Fitting a nanobody to the toxin YhaV

This site on the bacterial toxin YhaV poses a mixed chemical problem. An extended N-terminal segment offers backbone hydrogen bonds, while the nearby strand and helices present nonpolar side chains bordered by both positive and negative charges. A binder has to accommodate all of these at once.

Target sequence: MSVNQPLVINGWNIFVHPLFLNRFEELLTQVEDLRQKYPQDYKKKNATKRLAAIAKLAFEIIPQDPTRSDYRQGTTLGDDYKHWFRAKFFQQYRLFFRYHQESKIIVFAWVNDDDSKRSYNSNTDAYRVFKKILETGHPPDNVIVTNGCFFKAICHSIRP

Starting nanobody: QVQLVESGGGLVQPGGSLRLSCAASGFEFRRPWMTWVRQAPGKGPEWIAVIMGDGFVYRTDSTKGRFTISRDNAKNTLYLQMTSLKPEDTALYYCAKLNMVTMRLEYRGPGTQVTVSS

Folding the sequences together gives this model.
């Protein structure tokens, strides 16, 4: 039967930005290729471990409590971007997200790859890359959304 | 036409096991994320498991260690293996197809009843 129900995890409505979805689907394709080539060993590969970590963070760990203080990046993205949060995994990787408490919405915006690992003083550093993305206005930095307006604004931004 | 049909529910004693099946048709089964959701009497739906791509699996804490999601892409079938069943697992269990762009459940089956009682 046809339905139109949000994905709700621990009371949070889950949304993804196209930037996150593109990274997730690229990684999923890499893992599928590894499974075809190395059906007994692909679970040990870096791409497979990263995909598993990202999915666990997005769909299990962060929705348990997105307000945890260890998700705060402070001013690492600069003073204007304090409302962006991130979860760390495998030392050099960051999953960036926002949440809105009143609407119980989480939006996963971006995750870095091997070309943008966390590396201080590098132009390819994960925080520098994400800051440059924010400066282009995608994902929208300053869209304040309550109820359906937040979702609608995010959906408008993610349409090609 | 997208169709999802669950089976394998029933009455079982506490500590027992059941294997639920979800037969899928009308779409490329391998591509979408597939989910298991349960709804107990008088309660809202509870998302309990998701499977992504070629076998990635995530489960909520409430069923951790007791439930295993899997799929057989050759048979277009999603499974939920349940062990160590408790009375609080009593619910209507249904599978659903997730739209990855909108992150919304767009199709579900009618469900299969699981009743855990002495």
């Amino acid at each position: 039967m046809s339905v139109n129900q949000p994905l709700v995890i621990n009371g949070w409505n889950i949304f993804v930005h196209p930037l996150f979805l593109n990274r997730f689907e690229e990684l999923l394709t890499q893992v599928e290729d590894l499974r075809q080539k190395y059906p007994q060993d692909y679970k040990k590969k870096n791409a497979t471990k990263r995909l598993a970590a990202i999915a666990k963070l997005a769909f299990e760990i962060i929705p348990q409590d997105p307000t945890r203080s260890d998700y705060r990046q402070g001013t690492t993205l600069g003073d204007d971007y304090k409302h962006w949060f991130r979860a760390k995994f495998f030392q050099q990787y960051r999953l960036f997200f926002r949440y809105h408490q009143e609407s119980k919405i989480i939006v996963f915006a971006w995750v870095n790859d091997d070309d943008s690992k966390r590396s201080y003083n590098s132009n390819t550093d994960a925080y520098r890359v994400f800051k440059k993305i924010l400066e282009t206005g995608h994902p929208p930095d300053n869209v304040i959304v309550t109820n359906g307006c937040f979702f609608k604004a995010i959906c408008h931004s993610i349409r090609p | 036409q997208v169709q999802l049909v669950e089976s394998g529910g029933g009455l079982v004693q506490p500590g027992g096991s059941l294997r639920l099946s979800c037969a899928a048709s009308g779409f490329e089964f391998r591509r979408p994320w597939m989910t298991w959701v349960r709804q107990a009497p008088g309660k809202g739906p509870e998302w309990i498991a998701v499977i992504m791509g070629d076998g990635f699996v995530y489960r909520t804490d409430s069923t951790k260690g007791r439930f295993t999601i899997s799929r057989d892409n050759a048979k277009n079938t999603l499974y939920l293996q349940m062990t160590s069943l408790k009375p609080e697992d009593t619910a209507l269990y249904y599978c659903a197809k997730l739209n990855m762009v909108t992150m919304r459940l767009e199709y579900r089956g009618p469900g299969t009843q699981v009743t855990v009682s002495s």

All structures and outcomes here are computer predictions, based on how a model rates the interface rather than on measurement. Residues are numbered sequentially along each chain, not by an antibody scheme, and belong to the binder unless marked as the target's.

1. Y58I/R104L changes Y58 in CDR2, which rests against target A55 and K56, and R104 in CDR3, which hydrogen-bonds to target N4 and lies along target Q5 and P6. With this pair, the binder is predicted to end up binding far worse than the start. The model cannot place it reliably, so no contacts explain the loss.

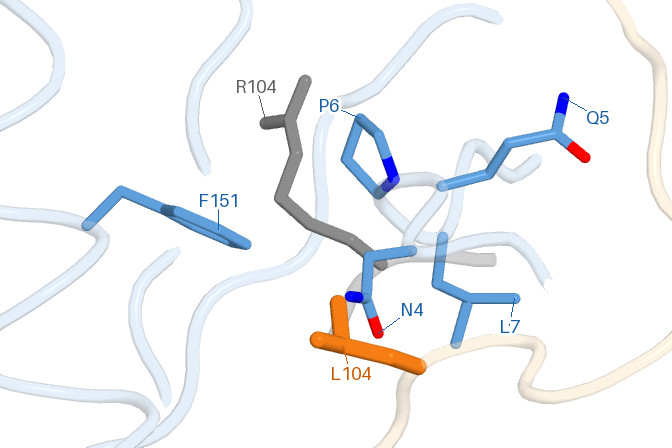
R104L beside target N4, Q5, P6 and L7, with the old side chain gray, the new one orange and target residues blue. Throughout, dashed lines are the polar contacts of just the one model drawn; the description keeps to bonds found in a majority of the models.

2. Y58E/Y107I replaces two tyrosines of the starting design, one against target A55 and K56, the other against target S2. Predicted binding is impaired. E58 forms a salt bridge with target K56 but also approaches target E60, and I107 only grazes the target's N-terminus. Repulsion and lost packing may outweigh the new ion pair.

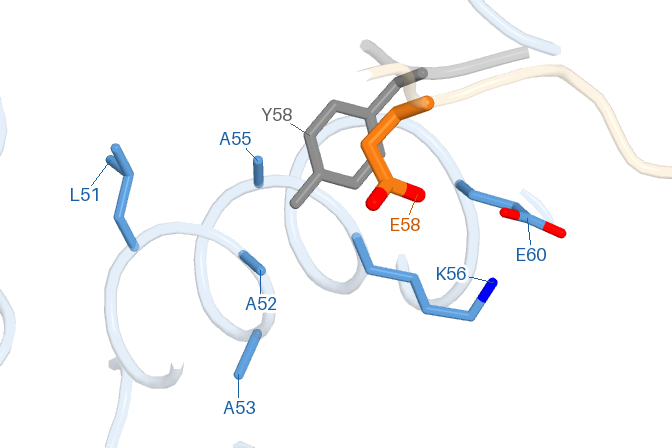
Y58E with target A55, K56 and E60.

3. G53M/Y58D adds a side chain where G53 skims target L28 and E32, and again removes the ring beside target A55 and K56. Computed binding strength seems lower than for the start. M53 meets target V31 and E32, but D58 loses the tyrosine's packing and sits near target E60, again suggesting charge repulsion.

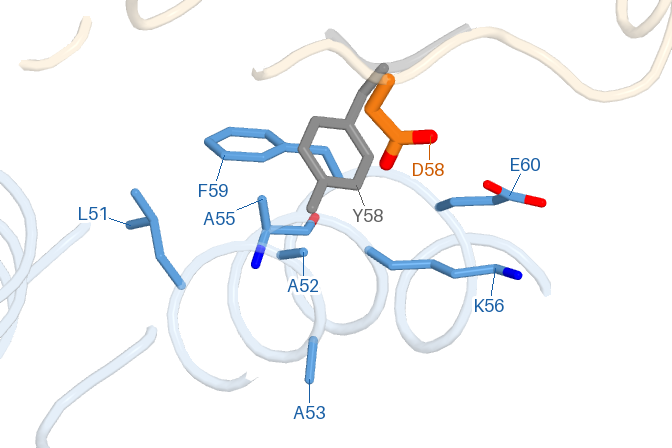
Y58D near target A55, K56, F59 and E60.

4. M52L/G53E/D54G/R104L alters M52 on target F24, G53 near target L28, D54 in a salt bridge with target R35, and R104 at target N4. The binder ends up with weaker predicted binding. L52 adds target L28 and L104 adds target I158, but the salt bridge and R104's hydrogen bonds vanish. E53 makes little contact, so the gains may not cover the losses.

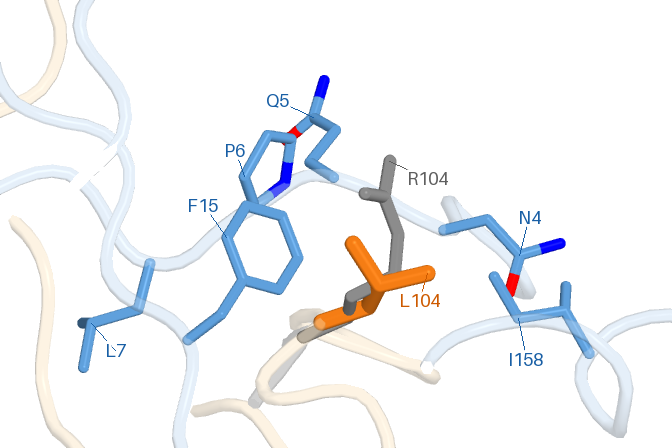
R104L among target N4, Q5, P6 and I158.

5. G55D/M103F changes G55, at the edge of target R35, and M103, which contacts target I14, F15, V16 and F59 and pairs its backbone with target L7. Modelled binding is improved, making this the best design so far. D55 forms a salt bridge with target R35, while F103 loses the backbone bond but nestles against target L7, I14 and V16. The charge pair, the ring's nonpolar fit or both could be responsible.

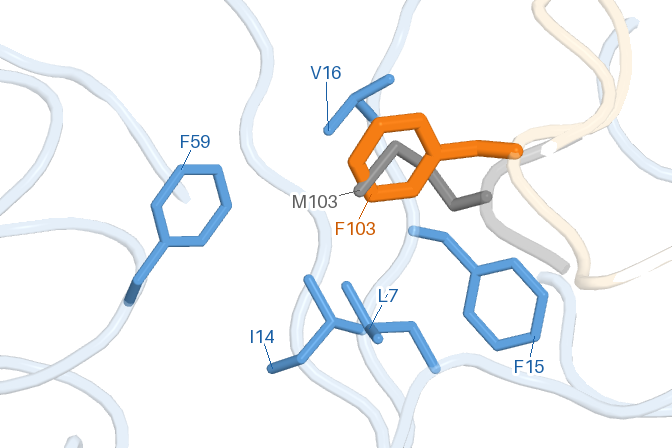
M103F among target L7, I14, V16 and F59.

6. Y58T/F103R builds on that design, where Y58 now contacts target F59 and hydrogen-bonds to target E60, and F103 covers target L7, I14 and V16. Predicted binding strength seems far lower than for the best design so far. The binder shifts, T58 has no stable partner, and R103 hydrogen-bonds to target N13 and leans on target F15. A charge probably suits the nonpolar patch poorly, though T58 may share the cost.

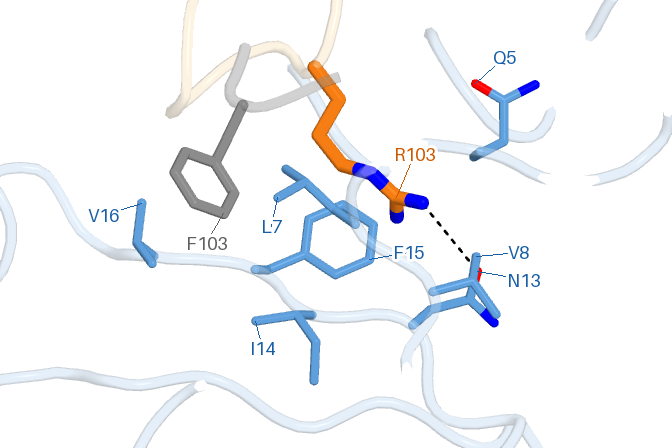
F103R with target L7, N13, I14, F15 and V16.

7. M52L/G53E/D54A/Y58I changes M52 on target F24 and F59, G53 and D54 near target E32, and Y58 on target F59 and E60. The binder is expected to end up binding worse. L52 loses target F59, E53 contributes little, and I58 cannot hydrogen-bond to target E60. A54's contacts with target R35 and Y42 apparently do not compensate.

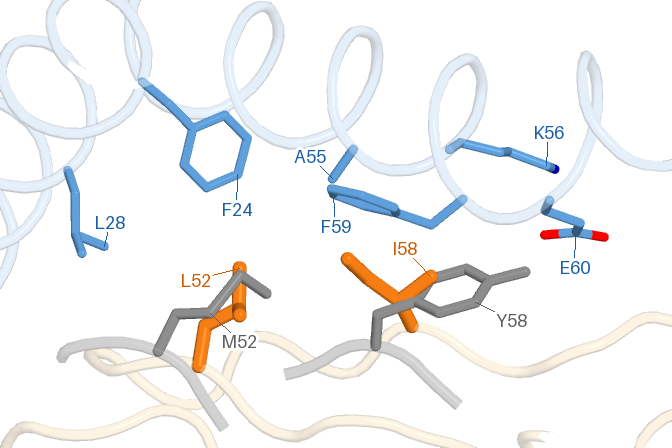
Y58I and M52L with target F24, A55, F59 and E60.

8. D54G/T102I/F103W/E106R alters D54 beside target E32, F103 on target L7, I14 and V16, and T102 and E106, which brush target F15 and V3 respectively. Computed binding is severely impaired. G54, W103 and R106 all make backbone hydrogen bonds, and W103 reaches target F20 and F59, while W33 loses target F59. The larger ring may disturb neighboring packing, but the contacts do not explain so large a drop.

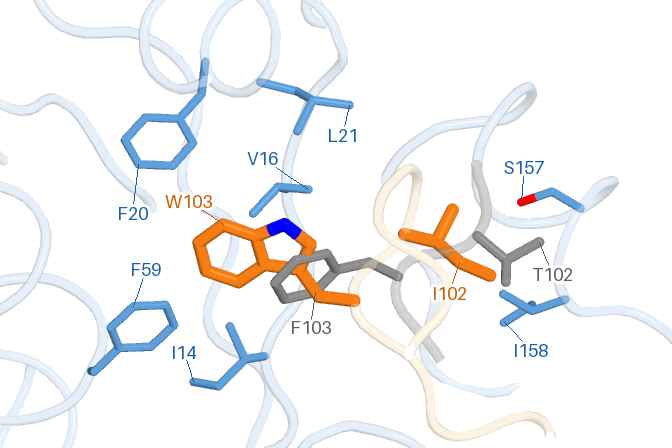
F103W and T102I with target I14, V16, F20, F59 and I158.

9. G53N/Y58G/F103W/L105Q changes G53 near target E32, Y58 on target F59 and E60, F103 on the same nonpolar patch, and L105, backbone-paired with target Q5. Modelled binding strength seems far below that of the best design so far. W103 spreads to target F20, F24 and F108, and Q105 adds a hydrogen bond to target P6, but N53 and G58 hardly engage. Tryptophan recurs in a large loss, so it may be too bulky despite its many neighbors.

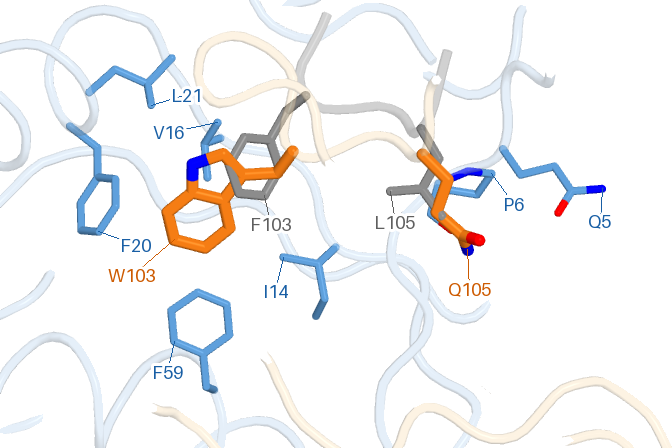
F103W and L105Q with target Q5, P6, V16, F20 and F59.

10. W33R/Y107T replaces W33 in CDR1, which contacts target L21, F24 and F59 and hydrogen-bonds to target E25, and Y107, loosely set against the target's N-terminus. The binder ends up worse in predicted binding. R33 merely grazes target L28, and T107 stays peripheral. Losing the broad indole surface is the likelier cause.

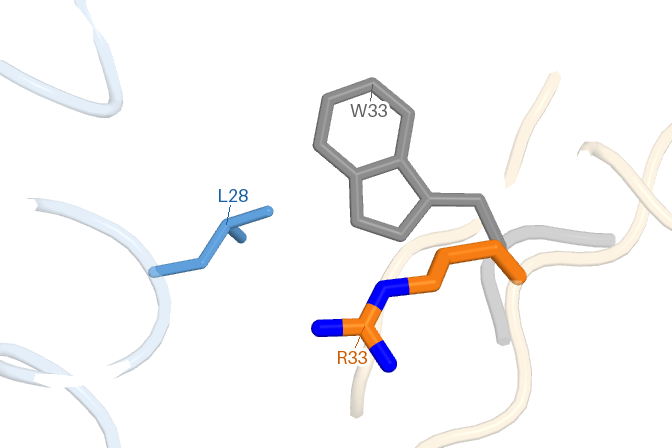
W33R near target L28, with the old binder laid onto the new pose.

11. D55E/Y58L lengthens the acid paired with target R35 and replaces the ring on target F59 and E60. Predicted binding is preserved, and neither mutation is kept. E55 retains the salt bridge and L58 still meets target F59, suggesting that the tyrosine's hydrogen bond is dispensable.

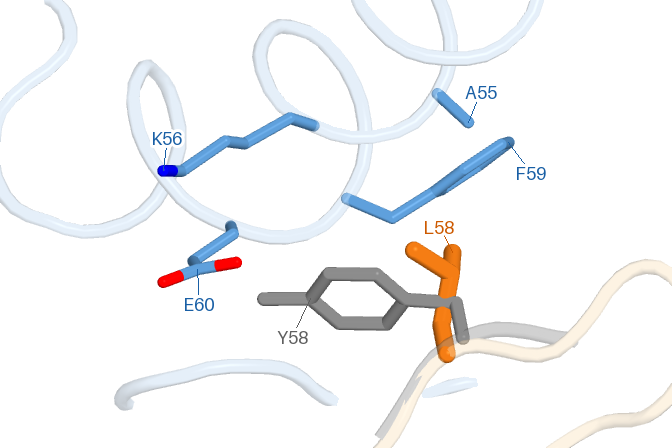
Y58L beside target A55, K56, F59 and E60.

12. P32A/M52F/D54G/V101K changes M52 on target F24 and F59, D54 near the like charge of target E32, and P32 and V101, which lack stable contacts. Computed binding strength seems higher than for the best design so far, and all four mutations carry forward. F52 spans target F24, L28 and F59, and the G54 backbone hydrogen-bonds to target R35, while A32 and K101 engage little or not at all. Aromatic packing and relief of repulsion plausibly outweigh some contacts lost by W33 and F103.

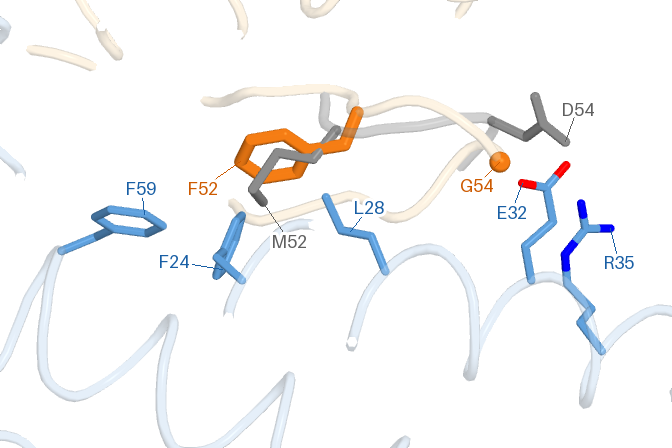
M52F and D54G with target F24, L28, E32, R35 and F59.

13. G54A/F56Y adds a methyl group to G54, which bonds to target R35, and a hydroxyl to F56, which sits among target L28, L51, A52 and A55. The binder is predicted to end up binding far worse. A54 loses the hydrogen bond, and Y56 keeps only target L51 and A52. A hydroxyl may be costly in such nonpolar surroundings, although the two effects are not separated.

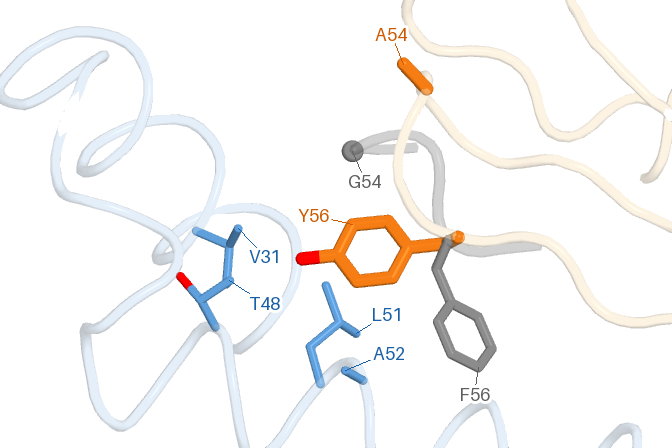
F56Y and G54A with target V31, T48, L51 and A52, the old binder overlaid on the new pose.

14. F52L/G53I/F56Y/Y58A changes G53 near target L28 and three rings that together cover target F24, L28, L51, A52, A55, K56 and F59. Modelled binding is impaired. L52 makes only glancing contact, and Y56 hydrogen-bonds to the backbone of target A52 but leaves target L28 and L51. I53 reaches target E32 and A58 still meets target F59, so thinner packing at binder positions 52 and 56 is a plausible cause.

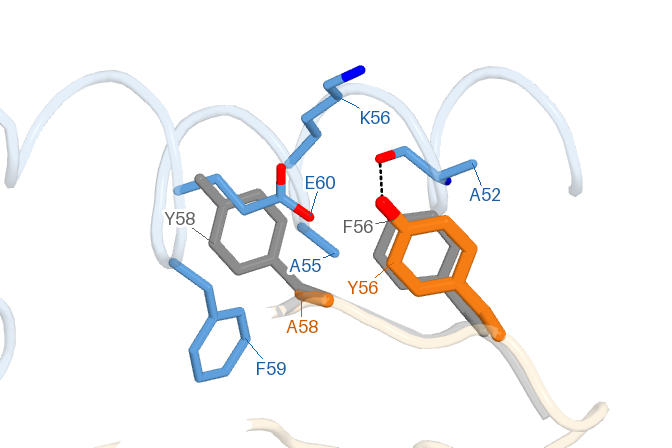
F56Y and Y58A with target A52, A55, F59 and E60, the old binder overlaid on the new pose.

15. R31K/G54A/Y58I/M100R alters R31, salt-bridged to target E32, G54 and Y58, hydrogen-bonded to target R35 and E60 respectively, and M100, which skims target L21 and E25. Predicted binding strength seems level with the best design so far, which stays. Those polar links disappear, but R100 pairs with target E25 and I58 keeps target F59, perhaps an even trade. The tolerance of G54A here points toward F56Y in variant 13.

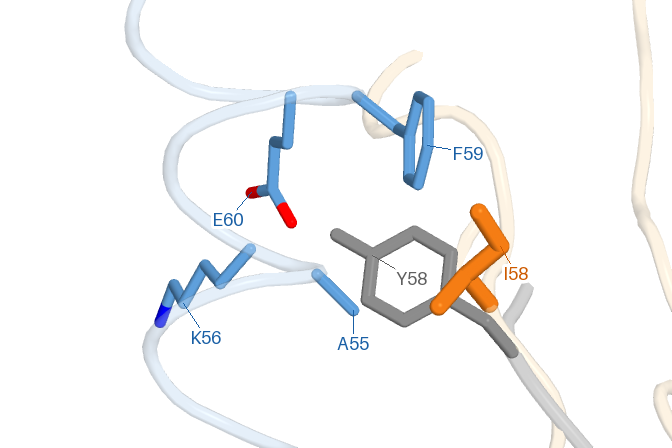
Y58I beside target A55, K56, F59 and E60.

16. R104K/Y107I changes R104, along target N4, Q5 and P6, and Y107, on target S2. The binder is expected to end up binding about as well as before, and the pair is not kept. K104 still hydrogen-bonds to target N4 and adds target S157, while I107 makes only faint contact. Neither original side chain appears essential.

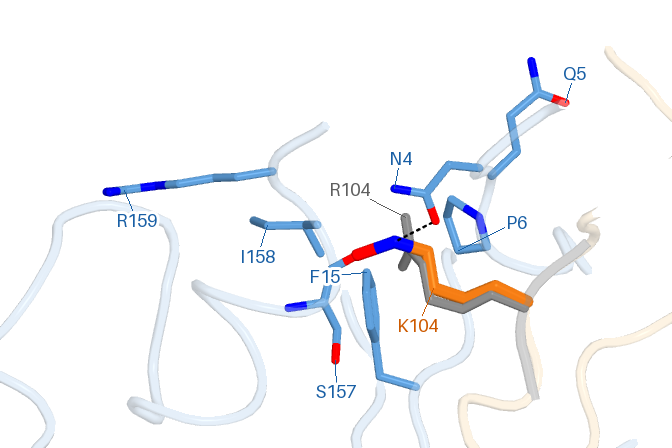
R104K with target N4, Q5, P6 and S157.

17. R31K/Y58A/M100R/R104L changes R31 at target E32, Y58 at target A55, K56, F59 and E60, M100 near target E25, and R104 at target N4. Computed binding is improved, and this becomes the best design so far. K31 disengages, A58 keeps target F59, R100 forms a salt bridge with target E25, and L104 lies against target Q5, P6 and F15. Framework W47 gains a backbone bond to target V8, while G54 loses its bond to target R35. Variant 15 shares R31K/M100R, so the advantage probably involves positions 54, 58 or 104. R104L also appears in two earlier losses, so its value may depend on the surrounding sequence.

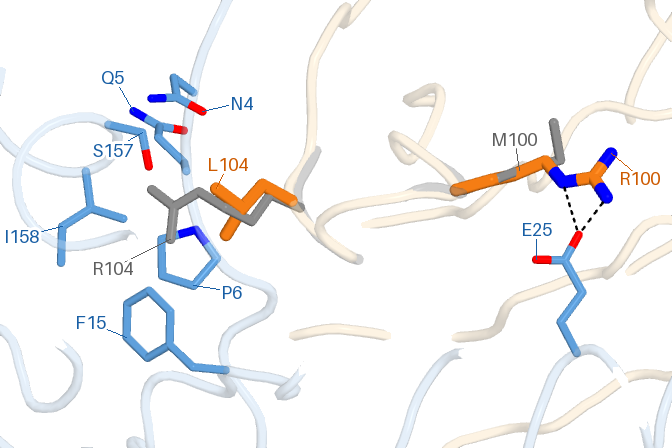
R104L and M100R with target Q5, P6, F15 and E25.

18. F56I/A58Y/L105T/E106M changes F56 among target L28, L51, A52 and A55, A58 on target F59, and L105 and E106, backbone-paired with target Q5 and V3. Modelled binding strength seems level with the best design so far, which is retained. I56 contacts target L28 and V31, while Y58 covers target L51, A55 and F59, possibly standing in for the lost ring. Both backbone pairings survive the change of side chains.

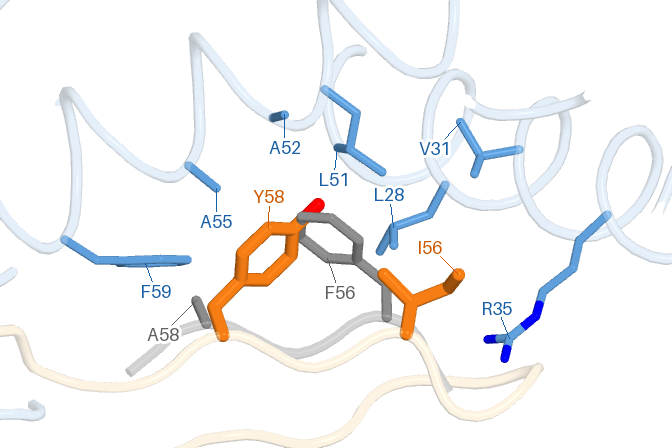
F56I and A58Y with target L28, V31, L51, A55 and F59.

The best design overall is variant 17, which carries R31K/P32A/M52F/D54G/G55D/Y58A/M100R/V101K/M103F/R104L. It is predicted to bind far better than the start, and its interface is modelled with confidence.

Final sequence: QVQLVESGGGLVQPGGSLRLSCAASGFEFRKAWMTWVRQAPGKGPEWIAVIFGGDFVARTDSTKGRFTISRDNAKNTLYLQMTSLKPEDTALYYCAKLNRKTFLLEYRGPGTQVTVSS

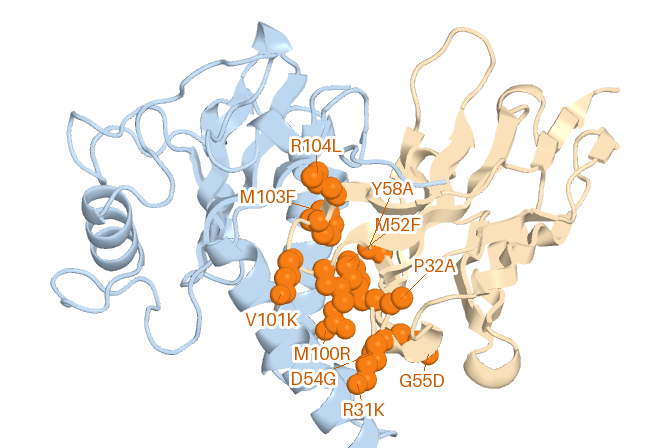
The final complex, with the target pale blue, the binder pale orange and side chains that differ from the start as orange spheres.

The predictions favor an aromatic core on the target's nonpolar surface. W33, F52 and F56 cover the helices around target L21, F24, L28 and A55, while W47 and F103 converge on target L7 and F59. Binder positions 105, 106 and 108 pair their backbones with target Q5, V3 and M1, and the first two appear to accept other side chains. Position 58 seems to need only a modest nonpolar contact with target F59, and position 104 can take leucine or a long basic residue. At the rim, the favored design matches charges, with an acid at 55 for target R35, arginine at 100 for target E25, and glycine replacing the acid at 54 near target E32.

The predictions disfavor variants with an acid at 58 near target E60, arginine at 33 or 103, tryptophan at 103, leucine at 52 or tyrosine at 56, and every variant that replaces G53 fares worse. Because mutations always come in combination here, each of these preferences remains an inference.